Biochemist: Our target is a GDSL-like lipase/acylhydrolase family protein from an unclassified member of the Lachnospiraceae, possibly one domain of a larger chain. Its sequence is: MNNIYEREQNNYKNLNQVANANGVVLVGSTFAKEIPVCELRQTFQLDCDLYNRSYTDLSIYDAKDLIVECMDSLSPHKLLLNLGETDLERGFHTITEIVGAYETLIKELKQHAPYCQLVIVSVCDSDYATKPGALNRQLELMAKRNKCQFADISSAKASTSPCVKAFDILRFFMLDRLTLSDVILANA
The binder is a nanobody of 123 residues, numbered sequentially along the chain. The starting sequence is: QVQLVESGGGLVQAGGSLRLSCAASGFPISDGDNGWYRQAPGKEREFVAAITRANGRTYYADSVKGRFTISRDNAKNTVYLQMNSLKPEDTAVYYCAVLLRERGTLYEAKRYWGQGTQVTVSS

Modelled complex:
């Protein structure tokens, strides 16, 4: 079966054979895929195994089996989810439908890997896109309902280096010692 | 240049069928998410059906589910909308669209539209 994720999926299967278990994994769509987590881990001196397993044009409706495969292969203790971007761009679903599908996905992932902590990452906002703001408000409420952390990277879009700014925020959610002060400083 | 040209519209009686075609040029049709939209007089444009790039997953508005079928022929670079069991409420201008990512803007996609084809369903 051909699908738009097949090339990345095959590459990740090879990488997963040599990866360390019990680390932190980022799974998102096109923006998240462009975050150079290996280089930025070194730059910010993070002491964790960190892997990017994102897919170009990853819809929430396509994500479950890809994430489950990742969980089975890497056994992450923490998973950062950056989904919703592709679903907004396509416009096939309302925000309510997108959030409903995402909440179903979260519940299925928690059932599959109950000791994996989930972090819900906001969609990166844009200057003239009010829909990302509306989605991100609902994602924050969804994360609270499901006892997940919420990482707001919406300010990264306005940065001259959006991937670096997003990582600068996200690194605080990759560490076990995260505090409210750390999050406030990263967003300043 | 990206171009989309719709054809196959016309007048049909309620209960009838039509097949719309959308011929693409300037890009392979499989590179984008392809869709059909419609706009009735005095109403906003609404989503009808879509087929996603490569794997061909399909989506339908509730109002057309079970009656309309979207398909794609990569060899002819064409997207189709088969419309069965047509109703007067389906009367509209039907537009083909594609959502593509441009080179050099990895985070942004752009939607391109055809000129539209009229479908009129008489009672």
């Amino acid at each position: 079966m051909n699908n738009i994720y097949e090339r990345e999926q095959n590459n990740y299967k090879n990488l997963n054979q040599v990866a360390n278990a019990n680390g932190v994994v980022l799974v998102g769509s096109t923006f998240a895929k462009e975050i150079p987590v290996c280089e930025l881990r070194q730059t910010f001196q993070l002491d964790c195994d960190l892997y990017n397993r994102s897919y170009t044009d990853l819809s929430i409706y396509d994500a479950k089996d890809l994430i489950v495969e990742c969980m089975d292969s890497l056994s992450p203790h923490k998973l950062l989810l950056n989904l919703g971007e592709t679903d907004l761009e396509r416009g096939f679903h309302t925000i309510t439908e997108i959030v409903g599908a995402y909440e179903t996905l979260i519940k299925e992932l928690k059932q599959h890997a109950p000791y994996c902590q989930l972090v819900i990452v906001s969609v990166c906002d844009s200057d003239y896109a009010t829909k990302p703001g509306a989605l991100n408000r609902q994602l924050e409420l969804m994360a609270k309902r499901n006892k997940c952390q919420f990482a707001d990277i919406s300010s990264a879009k306005a940065s001259t280096s959006p991937c670096v700014k997003a990582f600068d925020i996200l690194r605080f959610f990759m560490l076990d010692r995260l505090t409210l002060s750390d999050v406030i400083l990263a967003n300043a | 240049q990206v171009q989309l040209v719709e054809s196959g519209g016309g007048l049909v009686q309620a209960g009838g069928s039509l097949r719309l075609s959308c011929a693409a040029s300037g890009f392979p049709i499989s590179d984008g998410d392809n869709g059909w939209y419609r706009q009735a007089p005095g109403k906003e444009r609404e989503f009808v059906a879509a087929i996603t790039r490569a794997n061909g997953r399909t989506y339908y508005a509730d109002s057309v589910k079970g009656r309309f079928t979207i398909s794609r022929d990569n060899a002819k670079n064409t997207v189709y909308l088969q419309m069965n069991s047509l109703k007067p409420e389906d009367t509209a201008v039907y537009y083909c669209a594609v959502l593509l990512r441009e080179r050099g803007t990895l985070y942004e996609a752009k939607r391109y539209w055809g000129q539209g084809t009229q479908v009129t369903v008489s009672s």
Where does it sit?

Structural biologist: First, a caution: the structures and the binding effects we discuss are all computed, and none is measured. In the model, the nanobody covers a patch of the target that includes I4, Y5, T30, F31, E34, D57, D62, E89, R90, F92 and H93. It is a mix of greasy and aromatic surface with many acids and one prominent arginine, R90. On the binder, CDR2 supplies R53 and A54 near the target's I4, R57 opposite D62, and Y59 against F92 and H93. In CDR3, L99 lies on E89 and R90, R101 pairs with D57 and E89, and R111 bonds to the backbone of E89 and R90. D33 in CDR1 pairs with R90, while F47 and A50 rest on F92.

Biochemist: Take L99→E in CDR3. What does an acid do there?

Structural biologist: It is predicted to weaken binding severely, so the starting design remains the best design so far. L99 packs against the target's E89 and R90, but with E99 the model finds no reliable placement. Probably the acid gives up greasy contact and meets repulsion from E89, despite R90 nearby.

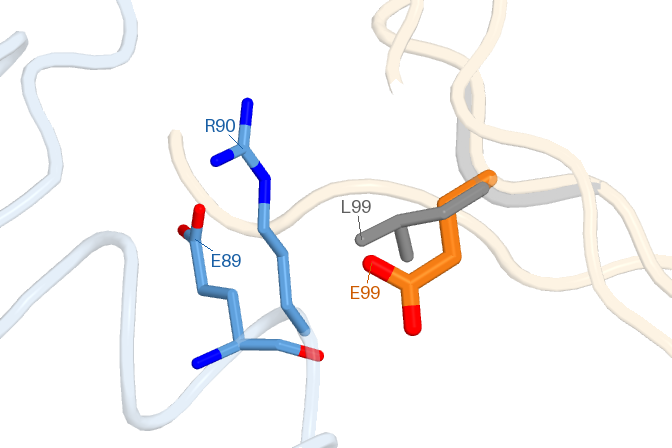
L99→E, laid onto the earlier design's pose, near target residues E89 and R90; the old side chain is gray, the new one orange and the target blue. In every panel, a dashed line is a polar contact in that particular model; some don't hold up in repeat predictions, and the text doesn't count them.

Biochemist: T52→E puts an acid in CDR2 instead. How does that mutant fare?

Structural biologist: It is predicted to leave binding about unchanged, and it is not carried forward. T52 packs on the target's R90. E52 keeps that contact and adds a salt bridge to R90, but it also comes close to the like-charged D62. The attraction and repulsion may roughly cancel.

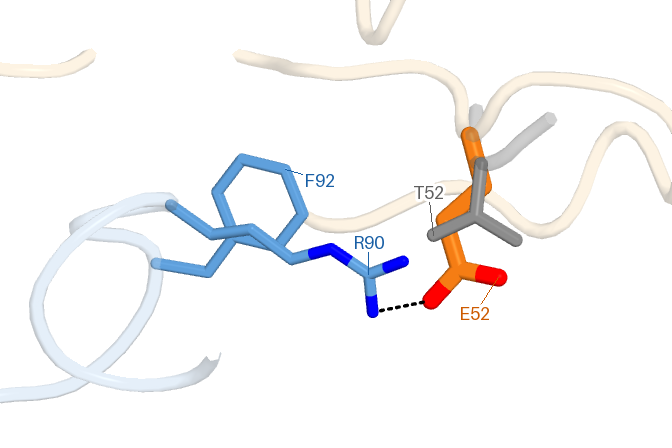
T52→E near target residues R90 and F92.

Biochemist: Next is a triple mutant in CDR2: R53→F, N55→T and Y59→N.

Structural biologist: It ranks far lower in the predictions, and the starting design stays in front. R53 packs on I4 and pairs with D57, Y59 packs on F92 and H93, and N55 makes only slight contact. The triple mutant has no dependable pose. Losing the charge at 53 and the aromatic ring at 59 could both hurt, but the substitutions come together, so none can be singled out.

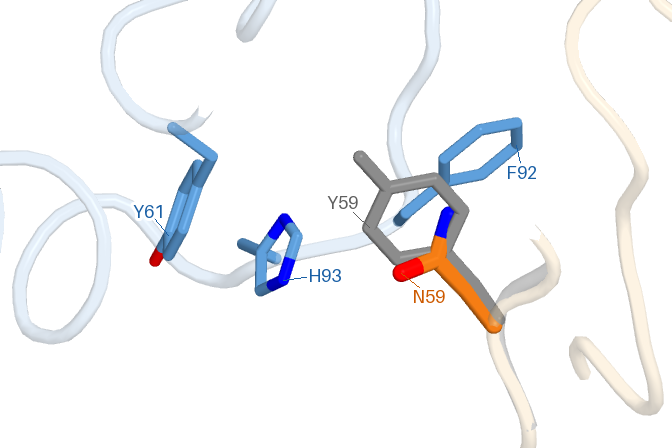
Y59→N, laid onto the earlier design's pose, near target residues Y61, F92 and H93.

Biochemist: What about I29→V, a small trim in CDR1?

Structural biologist: No real change is expected, and the best design so far keeps I29. Neither side chain has a lasting contact with the target, which fits the flat result.

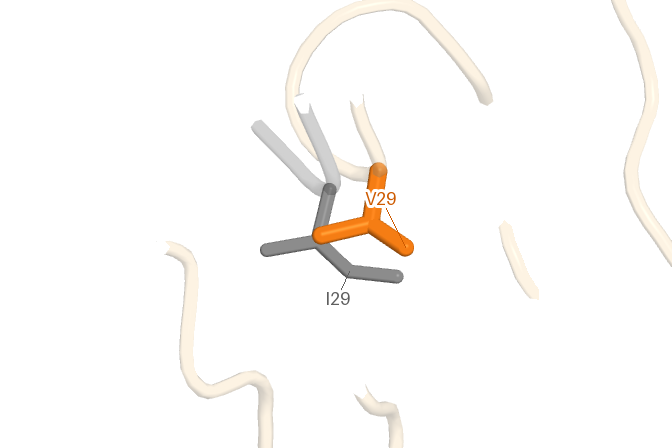
I29→V, with no target residue close enough to be drawn.

Biochemist: Now two neighbours in CDR3, L106→I and Y107→F.

Structural biologist: Together they are expected to hurt binding, so both are set aside. L106 packs on the target's E34; I106 does too and also reaches F31. Y107 has no steady partner, whereas F107 packs on F31 and K157. The contacts look richer, so they don't explain the drop.

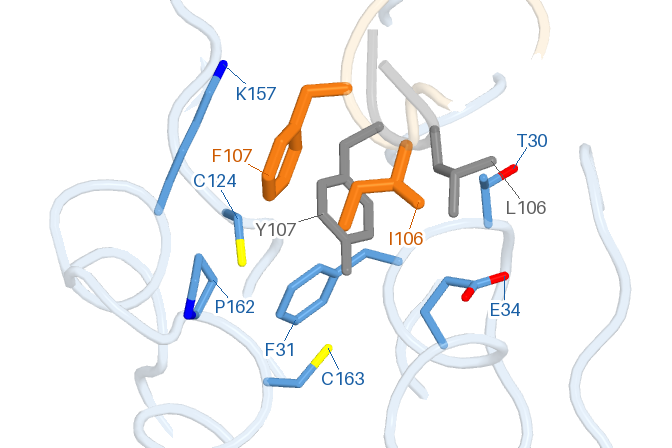
L106→I and Y107→F near target residues T30, F31, E34, C124, K157, P162 and C163.

Biochemist: Suppose Y107→F comes with R53→Y instead, leaving L106 alone.

Structural biologist: That pair is predicted to strengthen binding, and both substitutions enter the best design so far. R53 packs on I4 and has a salt bridge to D57. Y53 keeps the I4 contact, packs on D57 and trades the salt bridge for a hydrogen bond. F107 now lies on F31, C124, K157 and P162, and nearby N55 gains a hydrogen bond to D62. A ring that is greasy but can still hydrogen-bond seems to suit position 53, though the pair doesn't show which change matters more.

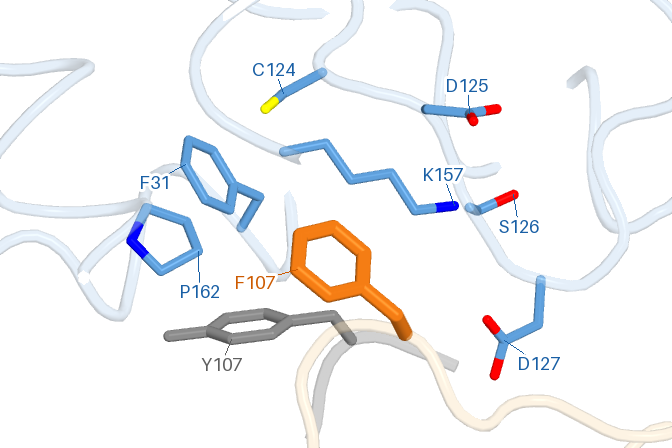
Y107→F near target residues F31, C124, D125, S126, D127, K157 and P162.

Biochemist: A54→V adds a little bulk beside Y53. Is there room?

Structural biologist: There seems to be: the substitution is predicted to strengthen binding, and V54 is carried forward. The listed contacts are the same before and after, with packing on the target's I4 and Y5 and a backbone-to-backbone hydrogen bond with I4. The likely gain is a larger greasy surface against those two residues.

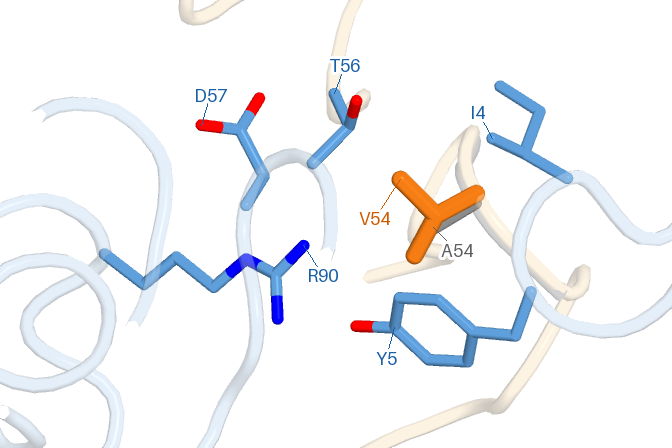
A54→V near target residues I4, Y5, T56, D57 and R90.

Biochemist: The next mutant joins N55→R in CDR2 with F107→I in CDR3.

Structural biologist: It is predicted to weaken binding badly, and the best design so far keeps N55 and F107. N55 packs on Y5 and hydrogen-bonds to D62; F107 covers F31, C124, K157 and P162. With both replaced, no trustworthy pose remains. Either the bulkier, charged R55 or the loss of the ring at 107 could be responsible, and the pair cannot separate them.

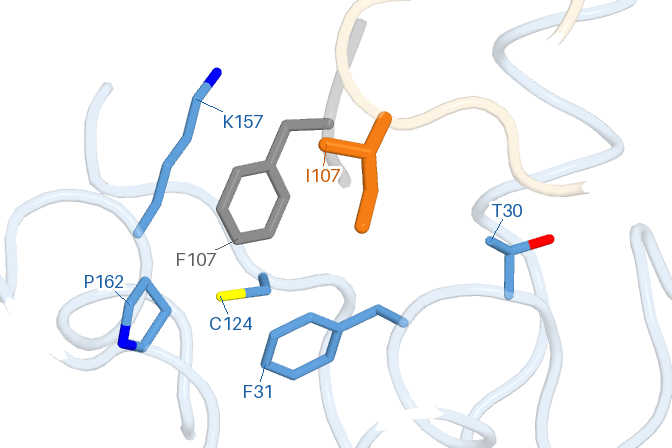
F107→I, laid onto the earlier design's pose, near target residues T30, F31, C124, K157 and P162.

Biochemist: E108→R reverses a charge in CDR3. Does the target notice?

Structural biologist: Apparently so: this mutant ranks higher in the predictions, and R108 joins the best design so far. Yet neither E108 nor R108 shows a steady contact here, and the shifts elsewhere are mixed: F107 gains packing on E34 but loses C124, and N55 loses Y5. One possible reason is that removing an acid eases repulsion from this acid-rich target.

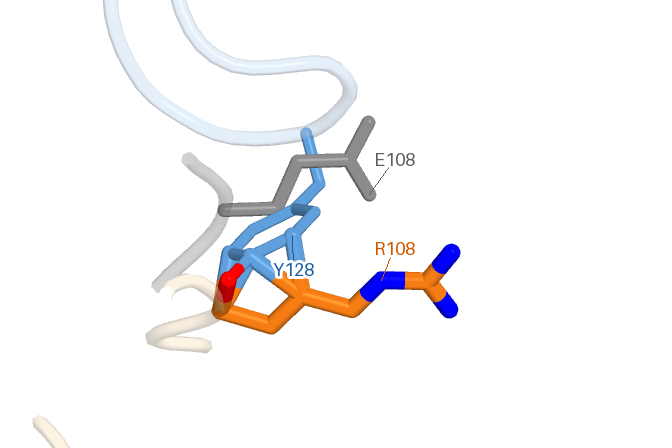
E108→R near target residue Y128.

Biochemist: And P28→T, back in CDR1?

Structural biologist: Binding is predicted to stay much the same, so P28 remains. Like its neighbour I29, this residue has no steady target contact before or after the substitution.

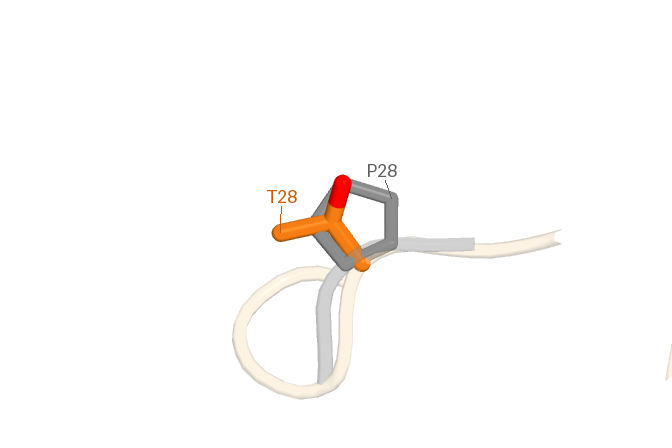
P28→T, with no target residue close enough to be drawn.

Biochemist: R101→T removes a positive charge from CDR3. What follows?

Structural biologist: The change is expected to hurt, and R101 is retained. R101 packs on T30 and forms salt bridges with the target's D57 and E89. T101 is short and uncharged, and manages only a glancing contact with D57. Losing those two charge pairs is the likely cost.

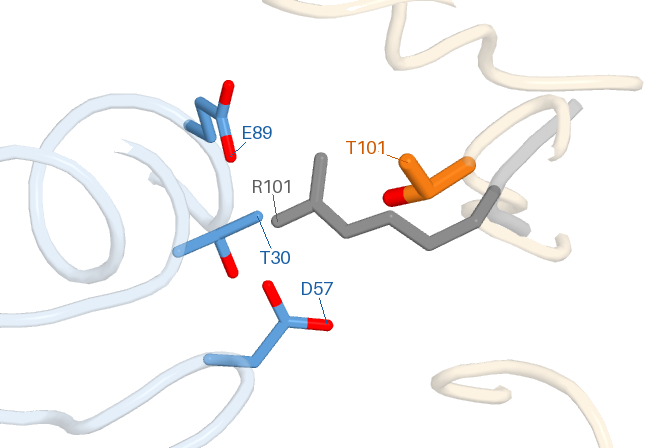
R101→T near target residues T30, D57 and E89.

Biochemist: Return to position 99, this time with L99→F. Does a larger greasy side chain suit it?

Structural biologist: It is predicted to weaken binding, though less drastically than the acid does, and L99 stays. L99 packs on E89 and R90; F99 keeps E89 but swaps R90 for Y128, and R57 loses its packing on Y61. The ring is probably too big to settle where leucine does.

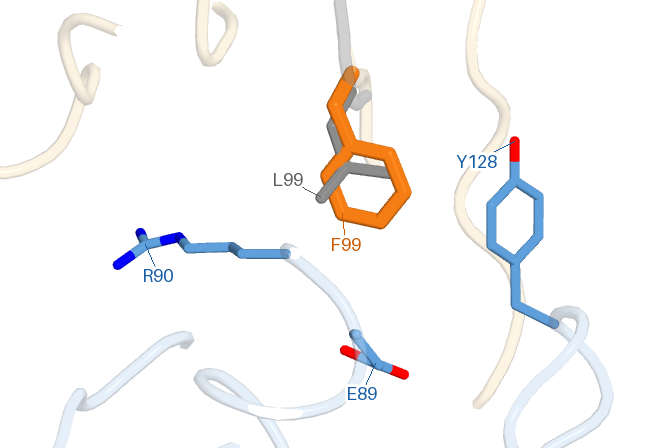
L99→F near target residues E89, R90 and Y128.

Biochemist: Here is another triple mutant: V54→Y and R57→L in CDR2, with R111→H in CDR3.

Structural biologist: It ranks far lower in the predictions, and all three substitutions are dropped. V54 packs on I4 and Y5. R57 has a salt bridge to D62, packs on Y61 and bonds to that residue's backbone. R111 bonds to the backbone of E89 and R90. The mutant has no convincing pose. Losing the charge at R57 is a plausible cause, but the three effects can't be told apart.

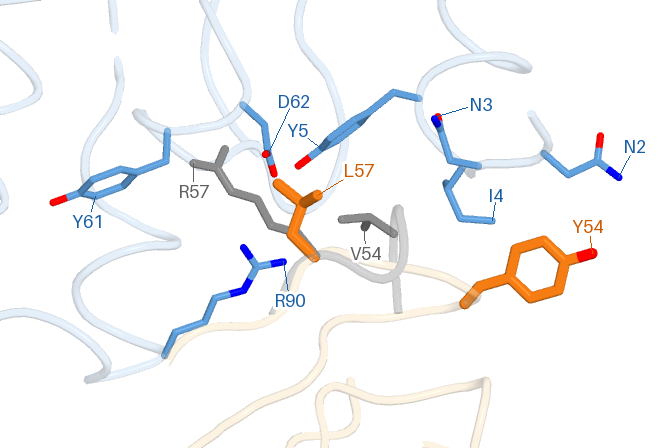
V54→Y and R57→L, laid onto the earlier design's pose, near target residues N2, N3, I4, Y5, Y61, D62 and R90.

Biochemist: Y53→R restores the original arginine, and here Y59→Q comes with it.

Structural biologist: The pair is predicted to weaken binding severely, so both tyrosines stay. Y53 packs on I4 and D57 and hydrogen-bonds to D57; Y59 packs on F92 and H93. The model no longer holds a firm pose. Since the starting design works with R53, the loss of the aromatic ring at 59 is a reasonable suspect, but not an isolated one.

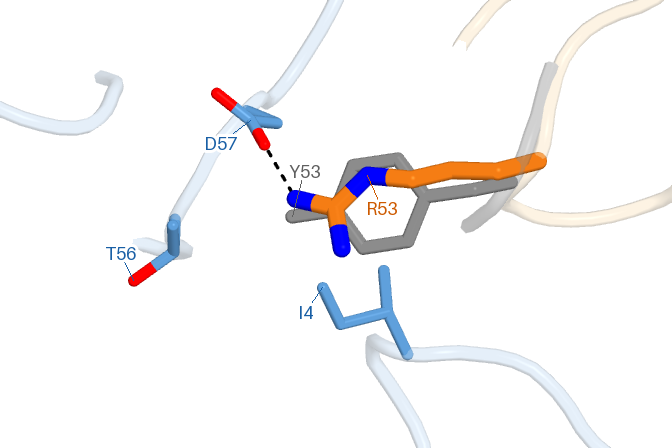
Y53→R near target residues I4, T56 and D57.

Biochemist: Then Y53→I by itself. Is greasy enough?

Structural biologist: Not according to the predictions, which put this mutant far lower; Y53 stays. Isoleucine could still offer greasy surface to I4, but it can't make the hydrogen bond to D57, and no credible pose emerges. Here the loss belongs to position 53 alone. A purely greasy side chain seems a poor match for a spot beside an acid.

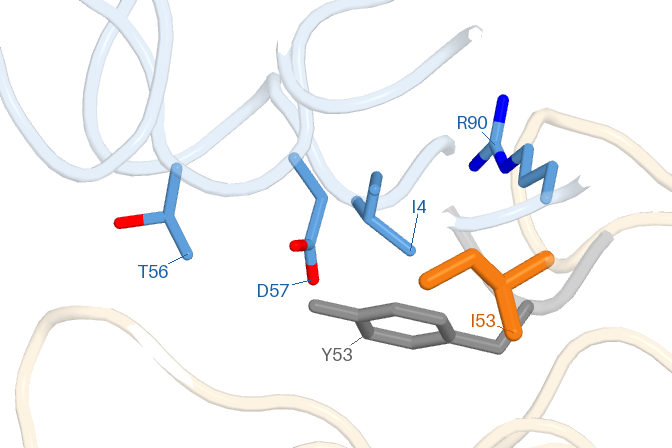
Y53→I near target residues I4, T56, D57 and R90.

Biochemist: Consider three CDR3 substitutions at once: E102→L, L106→I and A109→K.

Structural biologist: This mutant is predicted to strengthen binding, and all three are carried forward. A109 makes only a faint contact with E89, while K109 packs on E89 and forms a salt bridge with D57. I106 keeps the packing on E34, and position 102 has no steady contact either way. R101 gives up its salt bridge with E89. The new lysine pairing is a likely contributor, but the three aren't tested apart.

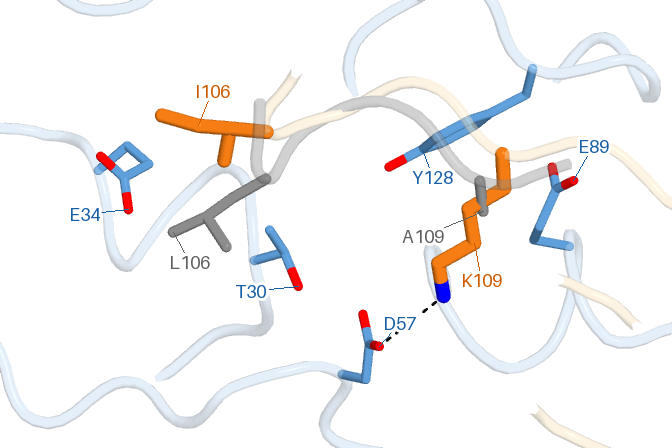
L106→I and A109→K near target residues T30, E34, D57, E89 and Y128.

Biochemist: What if R108→I takes the charge away from position 108?

Structural biologist: Binding is predicted to be about the same, so R108 stays. In this design R108 packs on the target's D127 and forms a salt bridge with it; I108 has no steady contact. That pairing therefore seems to add little. It also fits the idea that the earlier gain came from losing the acid rather than from adding arginine.

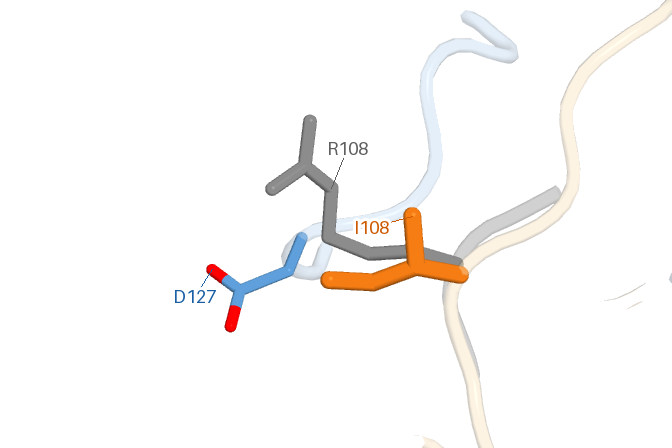
R108→I near target residue D127.

Biochemist: So which design is the best overall?

Structural biologist: The one carrying R53→Y, A54→V, E102→L, L106→I, Y107→F, E108→R and A109→K. It is predicted to bind far better than the starting design, with a confidently modelled interface. Its sequence is: QVQLVESGGGLVQAGGSLRLSCAASGFPISDGDNGWYRQAPGKEREFVAAITYVNGRTYYADSVKGRFTISRDNAKNTVYLQMNSLKPEDTAVYYCAVLLRLRGTIFRKKRYWGQGTQVTVSS

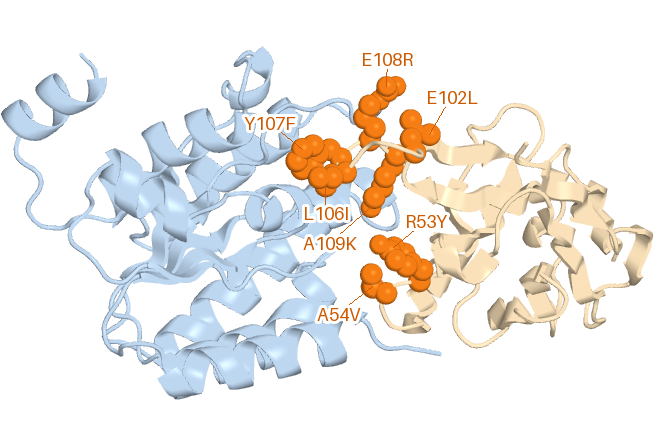
The whole final complex, with the target in pale blue, the binder in pale orange and the side chains that differ from the start as orange spheres.

Biochemist: What does this target want from a binder, then?

Structural biologist: The predictions favor a CDR2 that mixes greasy and polar character. Position 53 suits tyrosine, which packs on I4 and bonds to D57; arginine is workable in the starting design, but isoleucine fails alone. Position 54 favors valine over alanine. Keep Y59 against F92 and H93, N55 near D62, and R57 paired with D62, although their replacements are tested only in combinations.

In CDR3, position 99 wants leucine: phenylalanine is worse and glutamate much worse. R101 should keep its positive charge for D57, and K109 looks useful beside D57 and E89. Phenylalanine at 107 offers packing on F31, though it appears in both better and worse mutants. Position 106 accepts leucine or isoleucine, depending on its company. R111 is best left alone, with the same doubt as R57.

The main thing to avoid is a new acid facing the target's acids. Glutamate is disfavored at 99 and 108, and is tolerated at 52, where R90 can pair with it. Positions 28 and 29 touch nothing steadily, so the small changes tried there buy nothing.